Student: Which surface of the target does this nanobody cover? The target is a PD-(D/E)XK nuclease domain-containing protein from Succinivibrio.

Target sequence: MMQLRLQLSSSFDNKTACILELKKTENLEDCYDAAQAATKQIIQKNYAAKFISRRYKKVYGIGIGFAQKSCEIVSLGNLVEDSVNK

Starting nanobody: QVQLQESGGGTVQPGGSLKLSCSAAPEPYVRNWARGWFRQAPGQEREFVAGISSSGGTTYYADSVKGRFTISRDNAMNAVYLQMNSVKAEDTAVYYCAAIPGYRANTREEYYLYWGQGTQVTVSS

Predicted structure:
Amino acid sequence: MMQLRLQLSSSFDNKTACILELKKTENLEDCYDAAQAATKQIIQKNYAAKFISRRYKKVYGIGIGFAQKSCEIVSLGNLVEDSVNK
Amino acid sequence: QVQLQESGGGTVQPGGSLKLSCSAAPEPYVRNWARGWFRQAPGQEREFVAGISSSGGTTYYADSVKGRFTISRDNAMNAVYLQMNSVKAEDTAVYYCAAIPGYRANTREEYYLYWGQGTQVTVSS
């Protein structure tokens, strides 16, 4: 399985980062599972930690599973989000 | 610090009924994730029992429990349930609730990110 990771951030007064984890699969029907696996890796490997320690207010985690020209996306949302109805 | 907690386990006679509950810590991004129930009997590998989508609109069942168990959720109460009817001795196990990112459940446990500690269900005469 080919894996790619891309981390994007803004250095201007915005404290926003986006963590994308991409996982290639051979079968189109596996793309969603691969996207779920990618989001799990973002959490388990704690890729957001450096942004959180630098007081980023928005750190998005996104898992992408793809095969050929097709993909599925699973979003973790904002990993720094307040836990209650805001 | 997401925490899942199972409750409702206990002893039940064959043919009886039992309802398990699963609550999650109030984390907005996890509250609406898909959920699964897994179980592990002594000496066996943990196996999928049932799963439910984030909205509750899609449910999944292992063949061994179809027609006897019903998974449901109440997102306002932040709860997922497993209604166990017509229980058999083979249903004796520790039952685990688990959460997975996205809107669809998965039958494979390796995709689930957060797990409860488990609740014992014992089916005995």
């Amino acid at each position: 399985m080919m894996q790619l990771r891309l981390q994007l951030s803004s250095s201007f007064d915005n404290k926003t980062a986006c963590i994308l984890e991409l996982k290639k699969t051979e079968n189109l029907e596996d793309c969603y599972d691969a996207a779920q696996a990618a989001t799990k890796q973002i959490i388990q490997k704690n890729y957001a930690a450096k942004f959180i320690s630098r007081r980023y207010k928005k750190v998005y985690g996104i898992g992408i599973g793809f095969a050929q020209k097709s993909c599925e996306i699973v979003s973790l949302g904002n990993l720094v989000e307040d836990s209650v109805n805001k | 610090q997401v925490q899942l907690q199972e409750s409702g386990g206990g002893t039940v006679q064959p043919g009886g009924s039992l309802k398990l509950s699963c609550s999650a810590a109030p984390e907005p991004y996890v509250r609406n994730w898909a959920r699964g129930w897994f179980r592990q009997a002594p000496g066996q590998e943990r196996e999928f029992v049932a799963g439910i989508s984030s909205s509750g609109g899609t449910t999944y069942y292992a063949d061994s429990v179809k027609g006897r168990f019903t998974i449901s959720r109440d997102n306002a109460m932040n709860a997922v349930y497993l209604q166990m009817n017509s229980v058999k001795a083979e249903d004796t196990a520790v039952y685990y609730c688990a959460a997975i990112p996205g809107y669809r459940a998965n039958t494979r446990e390796e995709y689930y990110l957060y797990w409860g500690q488990g609740t014992q269900v014992t089916v005995s005469s």

Tutor: It covers a helix running from target Tyr32 to Gln44 and the neighbouring strand around Leu76, mostly with its CDR3 loop. Numbering is sequential along each chain, not an antibody scheme. All structures and binding effects here are predicted, not measured.

Student: The first step is Pro101Asp with Tyr111Gln in CDR3. Pro101 makes a backbone hydrogen bond to target Gln36 and rests on Thr39 and Leu76; Tyr111 lies against target Asp33 and Ala37. What happens to affinity?

Tutor: Predicted affinity falls sharply, and no reliable pose emerges. A charge beside target Leu76 may be costly, as may losing the ring.

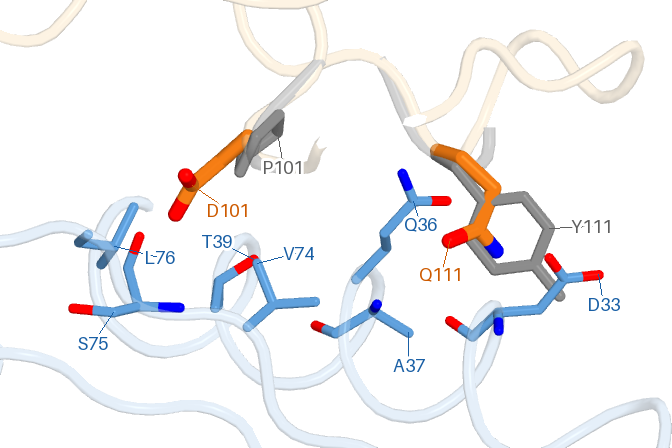
Pro101Asp and Tyr111Gln overlaid on the parent pose near target Gln36 and Leu76, with old side chains gray, new ones orange and target residues blue. These views use one predicted model apiece and draw its polar contacts as dashes; the text goes by what most predictions agree on, which may be fewer bonds.

Student: Could Tyr111Arg with Tyr112Asp boost binding? Tyr112's backbone hydrogen-bonds to target Lys40.

Tutor: No, predicted binding is greatly reduced, and the placement is uncertain. These charges apparently cannot substitute for the rings.

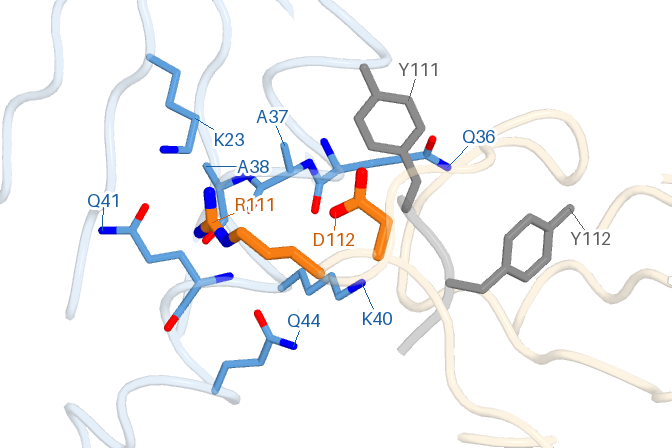
Tyr111Arg and Tyr112Asp overlaid on the parent pose near target Ala37 and Lys40.

Student: Does Arg104Phe with Tyr114Phe strengthen or weaken the complex? Arg104 lies on target Tyr32, its backbone bonding to Tyr32 and Gln36; Tyr114 grazes target Ile43.

Tutor: It greatly weakens the modelled complex, with no dependable pose. Losing the well-connected arginine is the likelier cause.

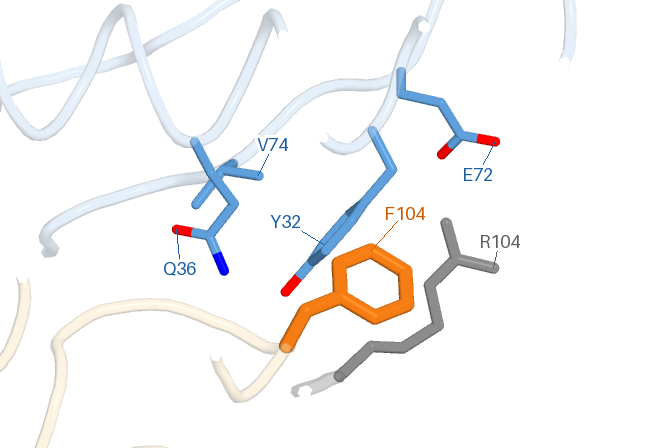
Arg104Phe near target Tyr32, Gln36 and Glu72.

Student: What do Pro26Val and Leu113Lys do? Pro26, in CDR1, has no lasting contact; Leu113 nestles against target Lys40 and Ile43.

Tutor: They lower predicted affinity steeply, and the docking becomes unclear. Lysine plausibly spoils a nonpolar contact and repels target Lys40.

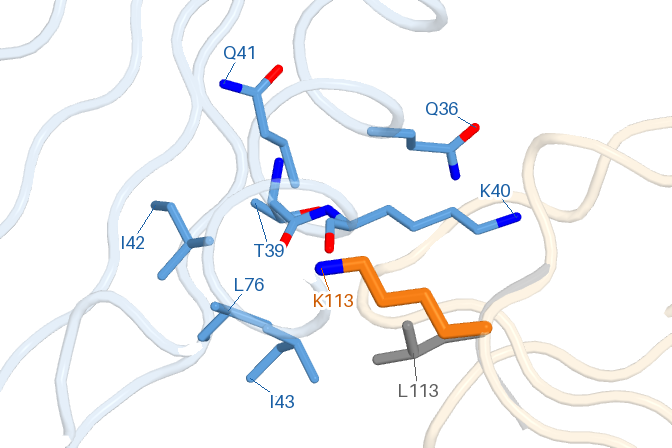
Leu113Lys overlaid on the parent pose near target Lys40 and Ile43.

Student: Could Gly102Leu with Arg104Glu help? Gly102 brushes target Tyr32 and Val74, beside Arg104's contacts.

Tutor: No, predicted binding is far weaker, without a settled pose. Leucine may crowd the loop, and glutamate reverses a charge near acidic target residues.

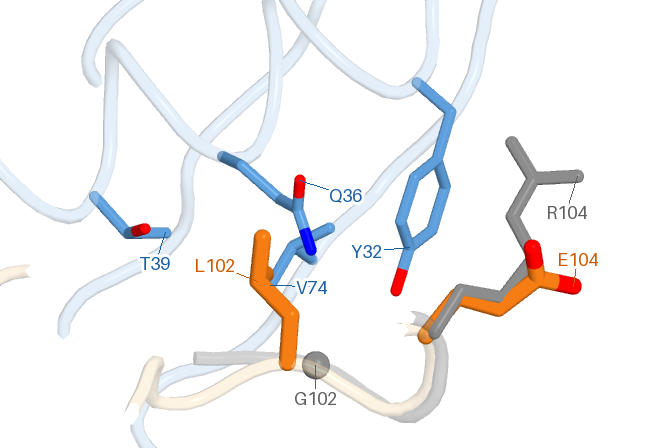
Gly102Leu and Arg104Glu overlaid on the parent pose near target Tyr32 and Val74.

Student: Do Tyr103Val and Arg104Tyr strengthen the complex? Both original residues lean on target Tyr32 and bond to it through their backbones.

Tutor: They weaken it greatly in the prediction, and no convincing arrangement appears. Arg104 is again a suspect, though never replaced alone.

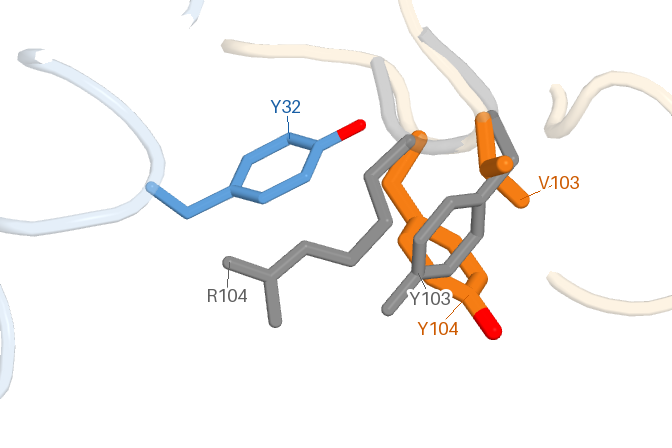
Tyr103Val and Arg104Tyr overlaid on the parent pose near target Tyr32.

Student: What about Tyr29Phe with Tyr103Arg? Tyr29, in CDR1, skims target Leu76, while Tyr103 rests on Tyr32.

Tutor: Predicted affinity holds steady. Phe29 still skims Leu76, and Arg103 keeps the backbone bond without the packing, suggesting that the ring at 103 is dispensable.

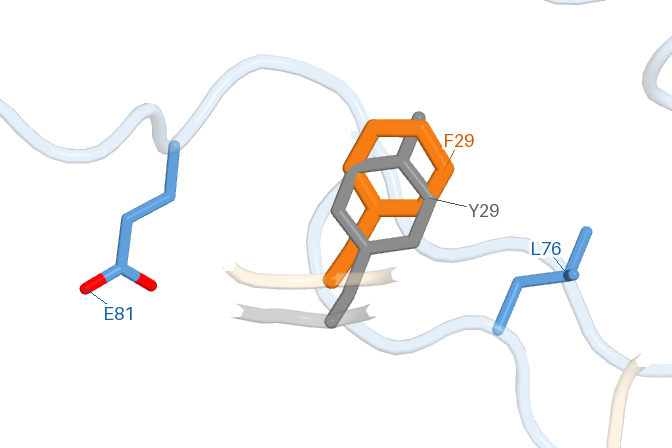
Tyr29Phe near target Leu76 and Glu81.

Student: Could Tyr29Lys with Glu110Thr boost binding? Besides Tyr29's light contact, Glu110's backbone bonds to target Lys40.

Tutor: No, computed binding drops a long way, with no trustworthy pose. Lysine may suit target Leu76 poorly, or Glu110's charge may matter near Lys40.

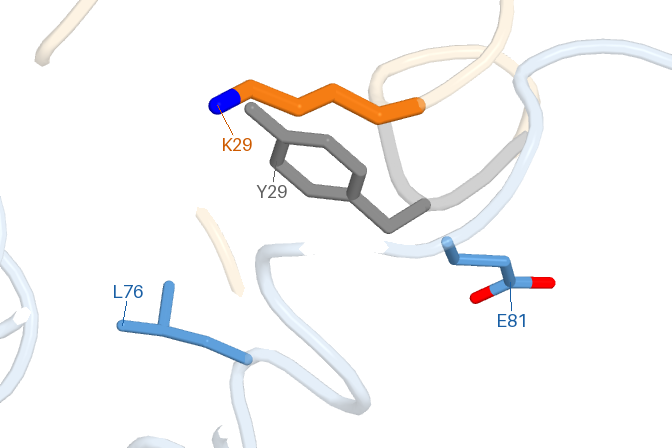
Tyr29Lys overlaid on the parent pose near target Leu76 and Glu81.

Student: How does the complex fare with Asn106Asp and Tyr111Ile? Asn106 hydrogen-bonds to target Asp33 and Gln36, beside Tyr111's patch.

Tutor: It is predicted to be much weaker, its geometry unresolved. Aspartate probably hurts by trading a hydrogen-bond donor for a charge facing target Asp33.

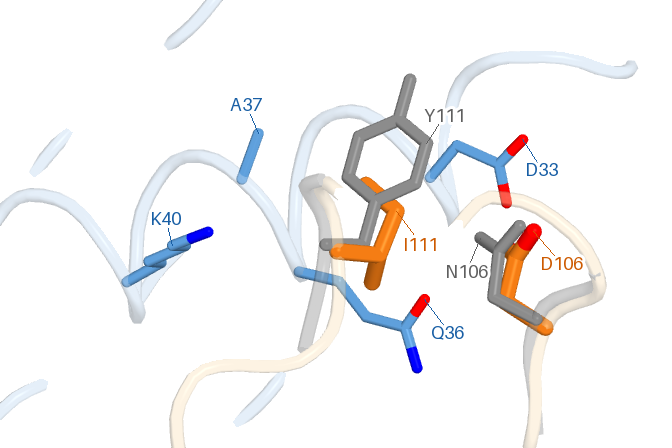
Asn106Asp and Tyr111Ile overlaid on the parent pose near target Asp33 and Gln36.

Student: What do Ile100Val and Pro101Ala do? Ile100 presses on target Gln36, and Pro101 on Thr39 and Leu76.

Tutor: They raise predicted affinity, so this becomes the parent sequence. Both residues keep their Gln36 contacts, but Ala101 gives up proline's packing, and binder Glu27 approaches the like-charged target Glu81. Those contacts don't explain the gain; perhaps smaller residues let the loop settle.

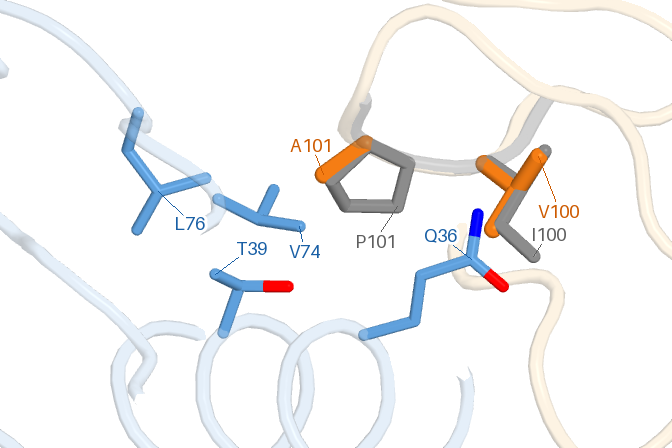
Ile100Val and Pro101Ala near target Gln36, Thr39 and Leu76.

Student: Could Pro28Leu with Tyr29Leu boost binding? Pro28 has no stable contact, while in this parent Tyr29 sits against target Ile43 and Leu79.

Tutor: Yes, they are predicted to, and both join the parent sequence. Leu28 brushes target Glu81 and Asn85, and Leu29 brushes Leu76 and Asp82. Binder Glu27 no longer sits near Glu81, so relieved repulsion may contribute.

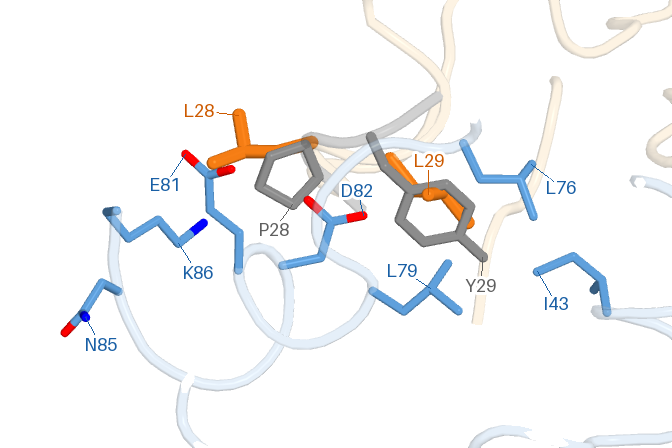
Pro28Leu and Tyr29Leu near target Leu76, Glu81, Asp82 and Asn85.

Student: Does Val30Tyr with Ala101Ile strengthen or weaken the complex? Val30 has no regular target contact; Ala101 has just its backbone bond to target Gln36.

Tutor: It weakens the modelled complex. Tyr30 finds no partner, while Ile101 adds packing on target Thr39 and Leu76. Bulk there may hinder the loop's seating.

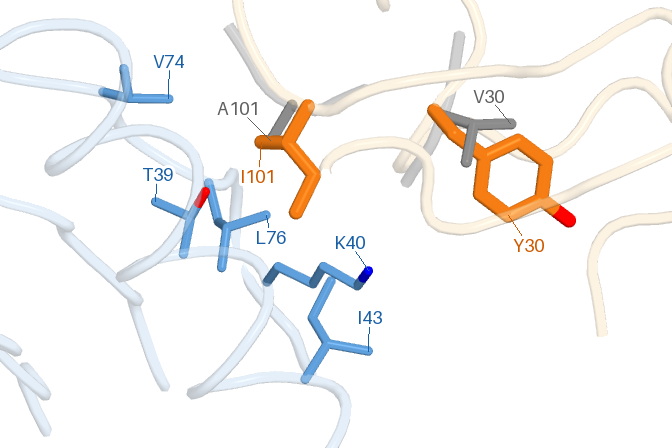
Val30Tyr and Ala101Ile near target Thr39 and Leu76.

Student: What does Val30Ile with Tyr114Trp do? Of the old pair, only Tyr114 reaches the target, lightly, at Ile43.

Tutor: Nothing meaningful to predicted affinity, so the parent stays. Ile30 remains unengaged and Trp114 packs on Ile43, but a salt bridge the parent has between binder Arg104 and target Glu72 disappears. These effects may cancel.

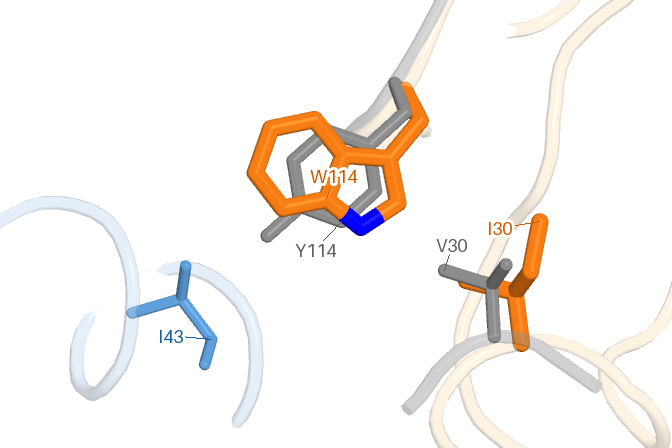
Val30Ile and Tyr114Trp with target Ile43.

Student: Could Leu28Arg with Ala101Pro help? Leu28 grazes target Glu81 and Asn85, and Ala101 bonds to Gln36.

Tutor: No, the pair is predicted to reduce binding. Arg28 skims target Asn78 and Val80 through Asp82, binder Leu29 meets Glu81, and Pro101 regains Thr39 and Leu76. But the bridge to Glu72 goes, hinting at a shifted loop.

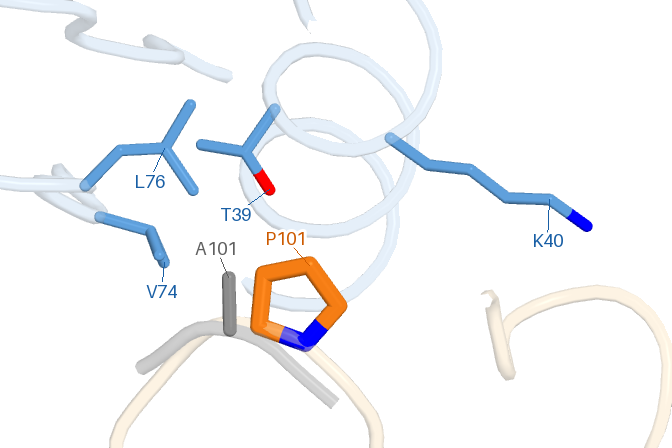
Ala101Pro near target Thr39, Val74 and Leu76.

Student: And do Leu28Trp and Ala101Leu, replacing those same residues, strengthen the complex?

Tutor: They weaken it greatly in the prediction. Trp28 lies on target Val84, and Leu101 on Thr39, Val74 and Leu76. Yet binder Trp33 loses Leu76 and Arg104 loses Glu72, so the added bulk seems to displace existing contacts.

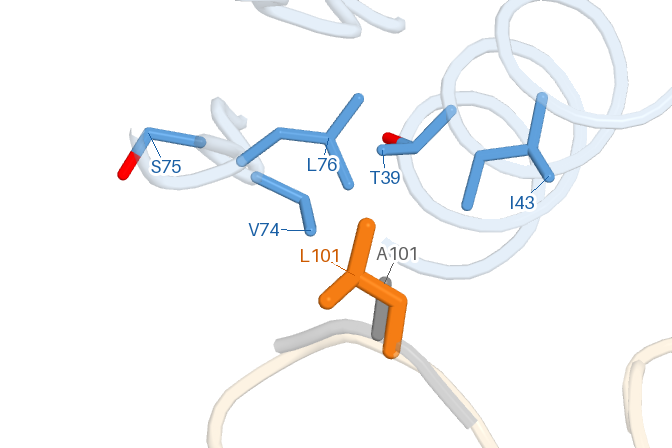
Ala101Leu near target Thr39, Val74 and Leu76.

Student: What do Val100Ala and Tyr111Ala do? Val100 touches target Gln36, and Tyr111 now covers Asp33, Gln36 and Ala37.

Tutor: Expected affinity plunges, and no clear pose remains. Trimming both probably leaves too little against the helix.

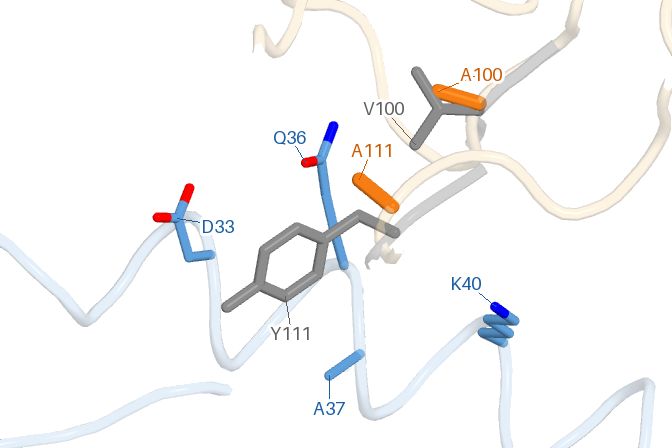
Val100Ala and Tyr111Ala overlaid on the parent pose near target Gln36 and Ala37.

Student: Could Leu28Phe with Tyr112Lys boost binding? Leu28 makes its glancing contacts, and Tyr112 its backbone bond to target Lys40.

Tutor: No, predicted binding is far weaker, and the placement is doubtful. Repulsion from Lys40 is possible, but the aspartate variant also fared badly, so the ring itself may matter.

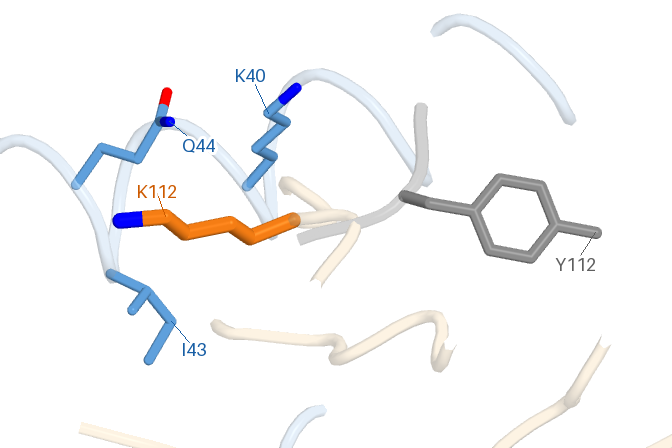
Tyr112Lys overlaid on the parent pose near target Lys40 and Gln44.

Student: Does Ala101Asn with Tyr111Ile strengthen or weaken the complex? Both old residues contact target Gln36.

Tutor: It weakens the predicted complex severely, with no credible pose. Asparagine may be too large or polar here, and the ring at 111 is gone too.

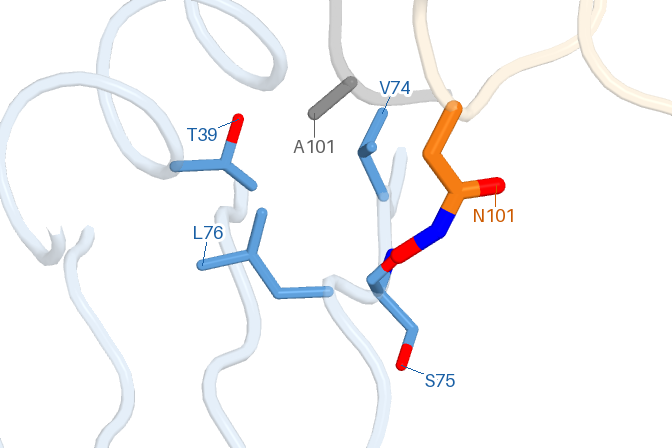
Ala101Asn near target Thr39, Val74 and Leu76.

Student: What about Val100Ile with Tyr111Gly, where both old residues rest on target Gln36?

Tutor: Predicted affinity falls. Ile100 keeps that contact, while Gly111 merely brushes target Lys40, so lost packing is a plausible cause. The contacts don't explain why this variant suffers less than others lacking Tyr111.

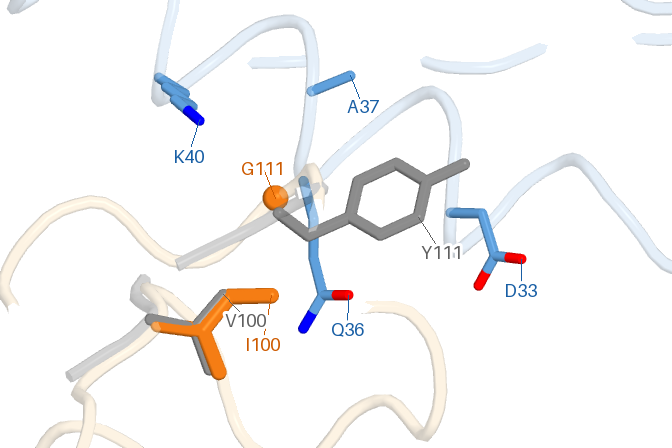
Val100Ile and Tyr111Gly near target Asp33, Gln36, Ala37 and Lys40.

Student: Which design is best overall?

Tutor: The one carrying Pro28Leu, Tyr29Leu, Ile100Val and Pro101Ala. It is predicted to bind far better than the start, with moderate confidence in its interface.

Final sequence: QVQLQESGGGTVQPGGSLKLSCSAAPELLVRNWARGWFRQAPGQEREFVAGISSSGGTTYYADSVKGRFTISRDNAMNAVYLQMNSVKAEDTAVYYCAAVAGYRANTREEYYLYWGQGTQVTVSS

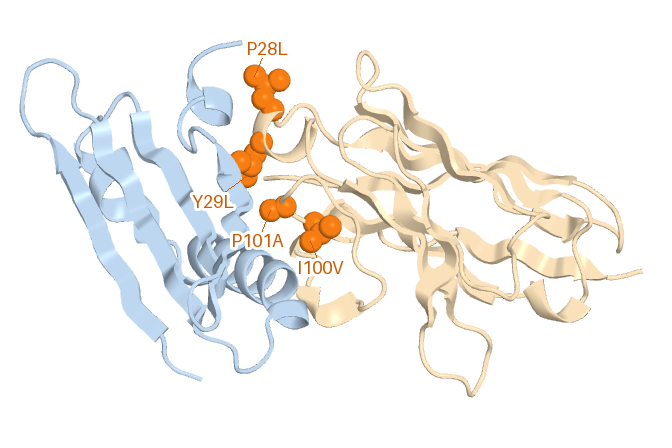
The final complex, with the target pale blue, the binder pale orange and the changed side chains as orange spheres.

Student: So what does this target want from a binder?

Tutor: The predictions favor a CDR3 laid along the helix, with backbone bonds from binder positions 101, 103, 104, 110 and 112 to target Tyr32, Gln36 and Lys40. They favor Arg104 reaching target Glu72, neutral Asn106 bonding to Asp33 and Gln36, tyrosines at 111 and 112, and nonpolar Leu113 against Lys40, Ile43 and Gln44. Compact Val100 and Ala101 suit the loop, while in CDR1 Trp33 covers target Leu76, with leucines at 28 and 29 along the edge. Binder positions 103 and 114 look more tolerant.

They disfavor bulky or polar side chains at 101, acids at 104 or 106, charges at 112 or 113, and losing Tyr111. Since replacements always come in pairs, each single-position preference remains an inference.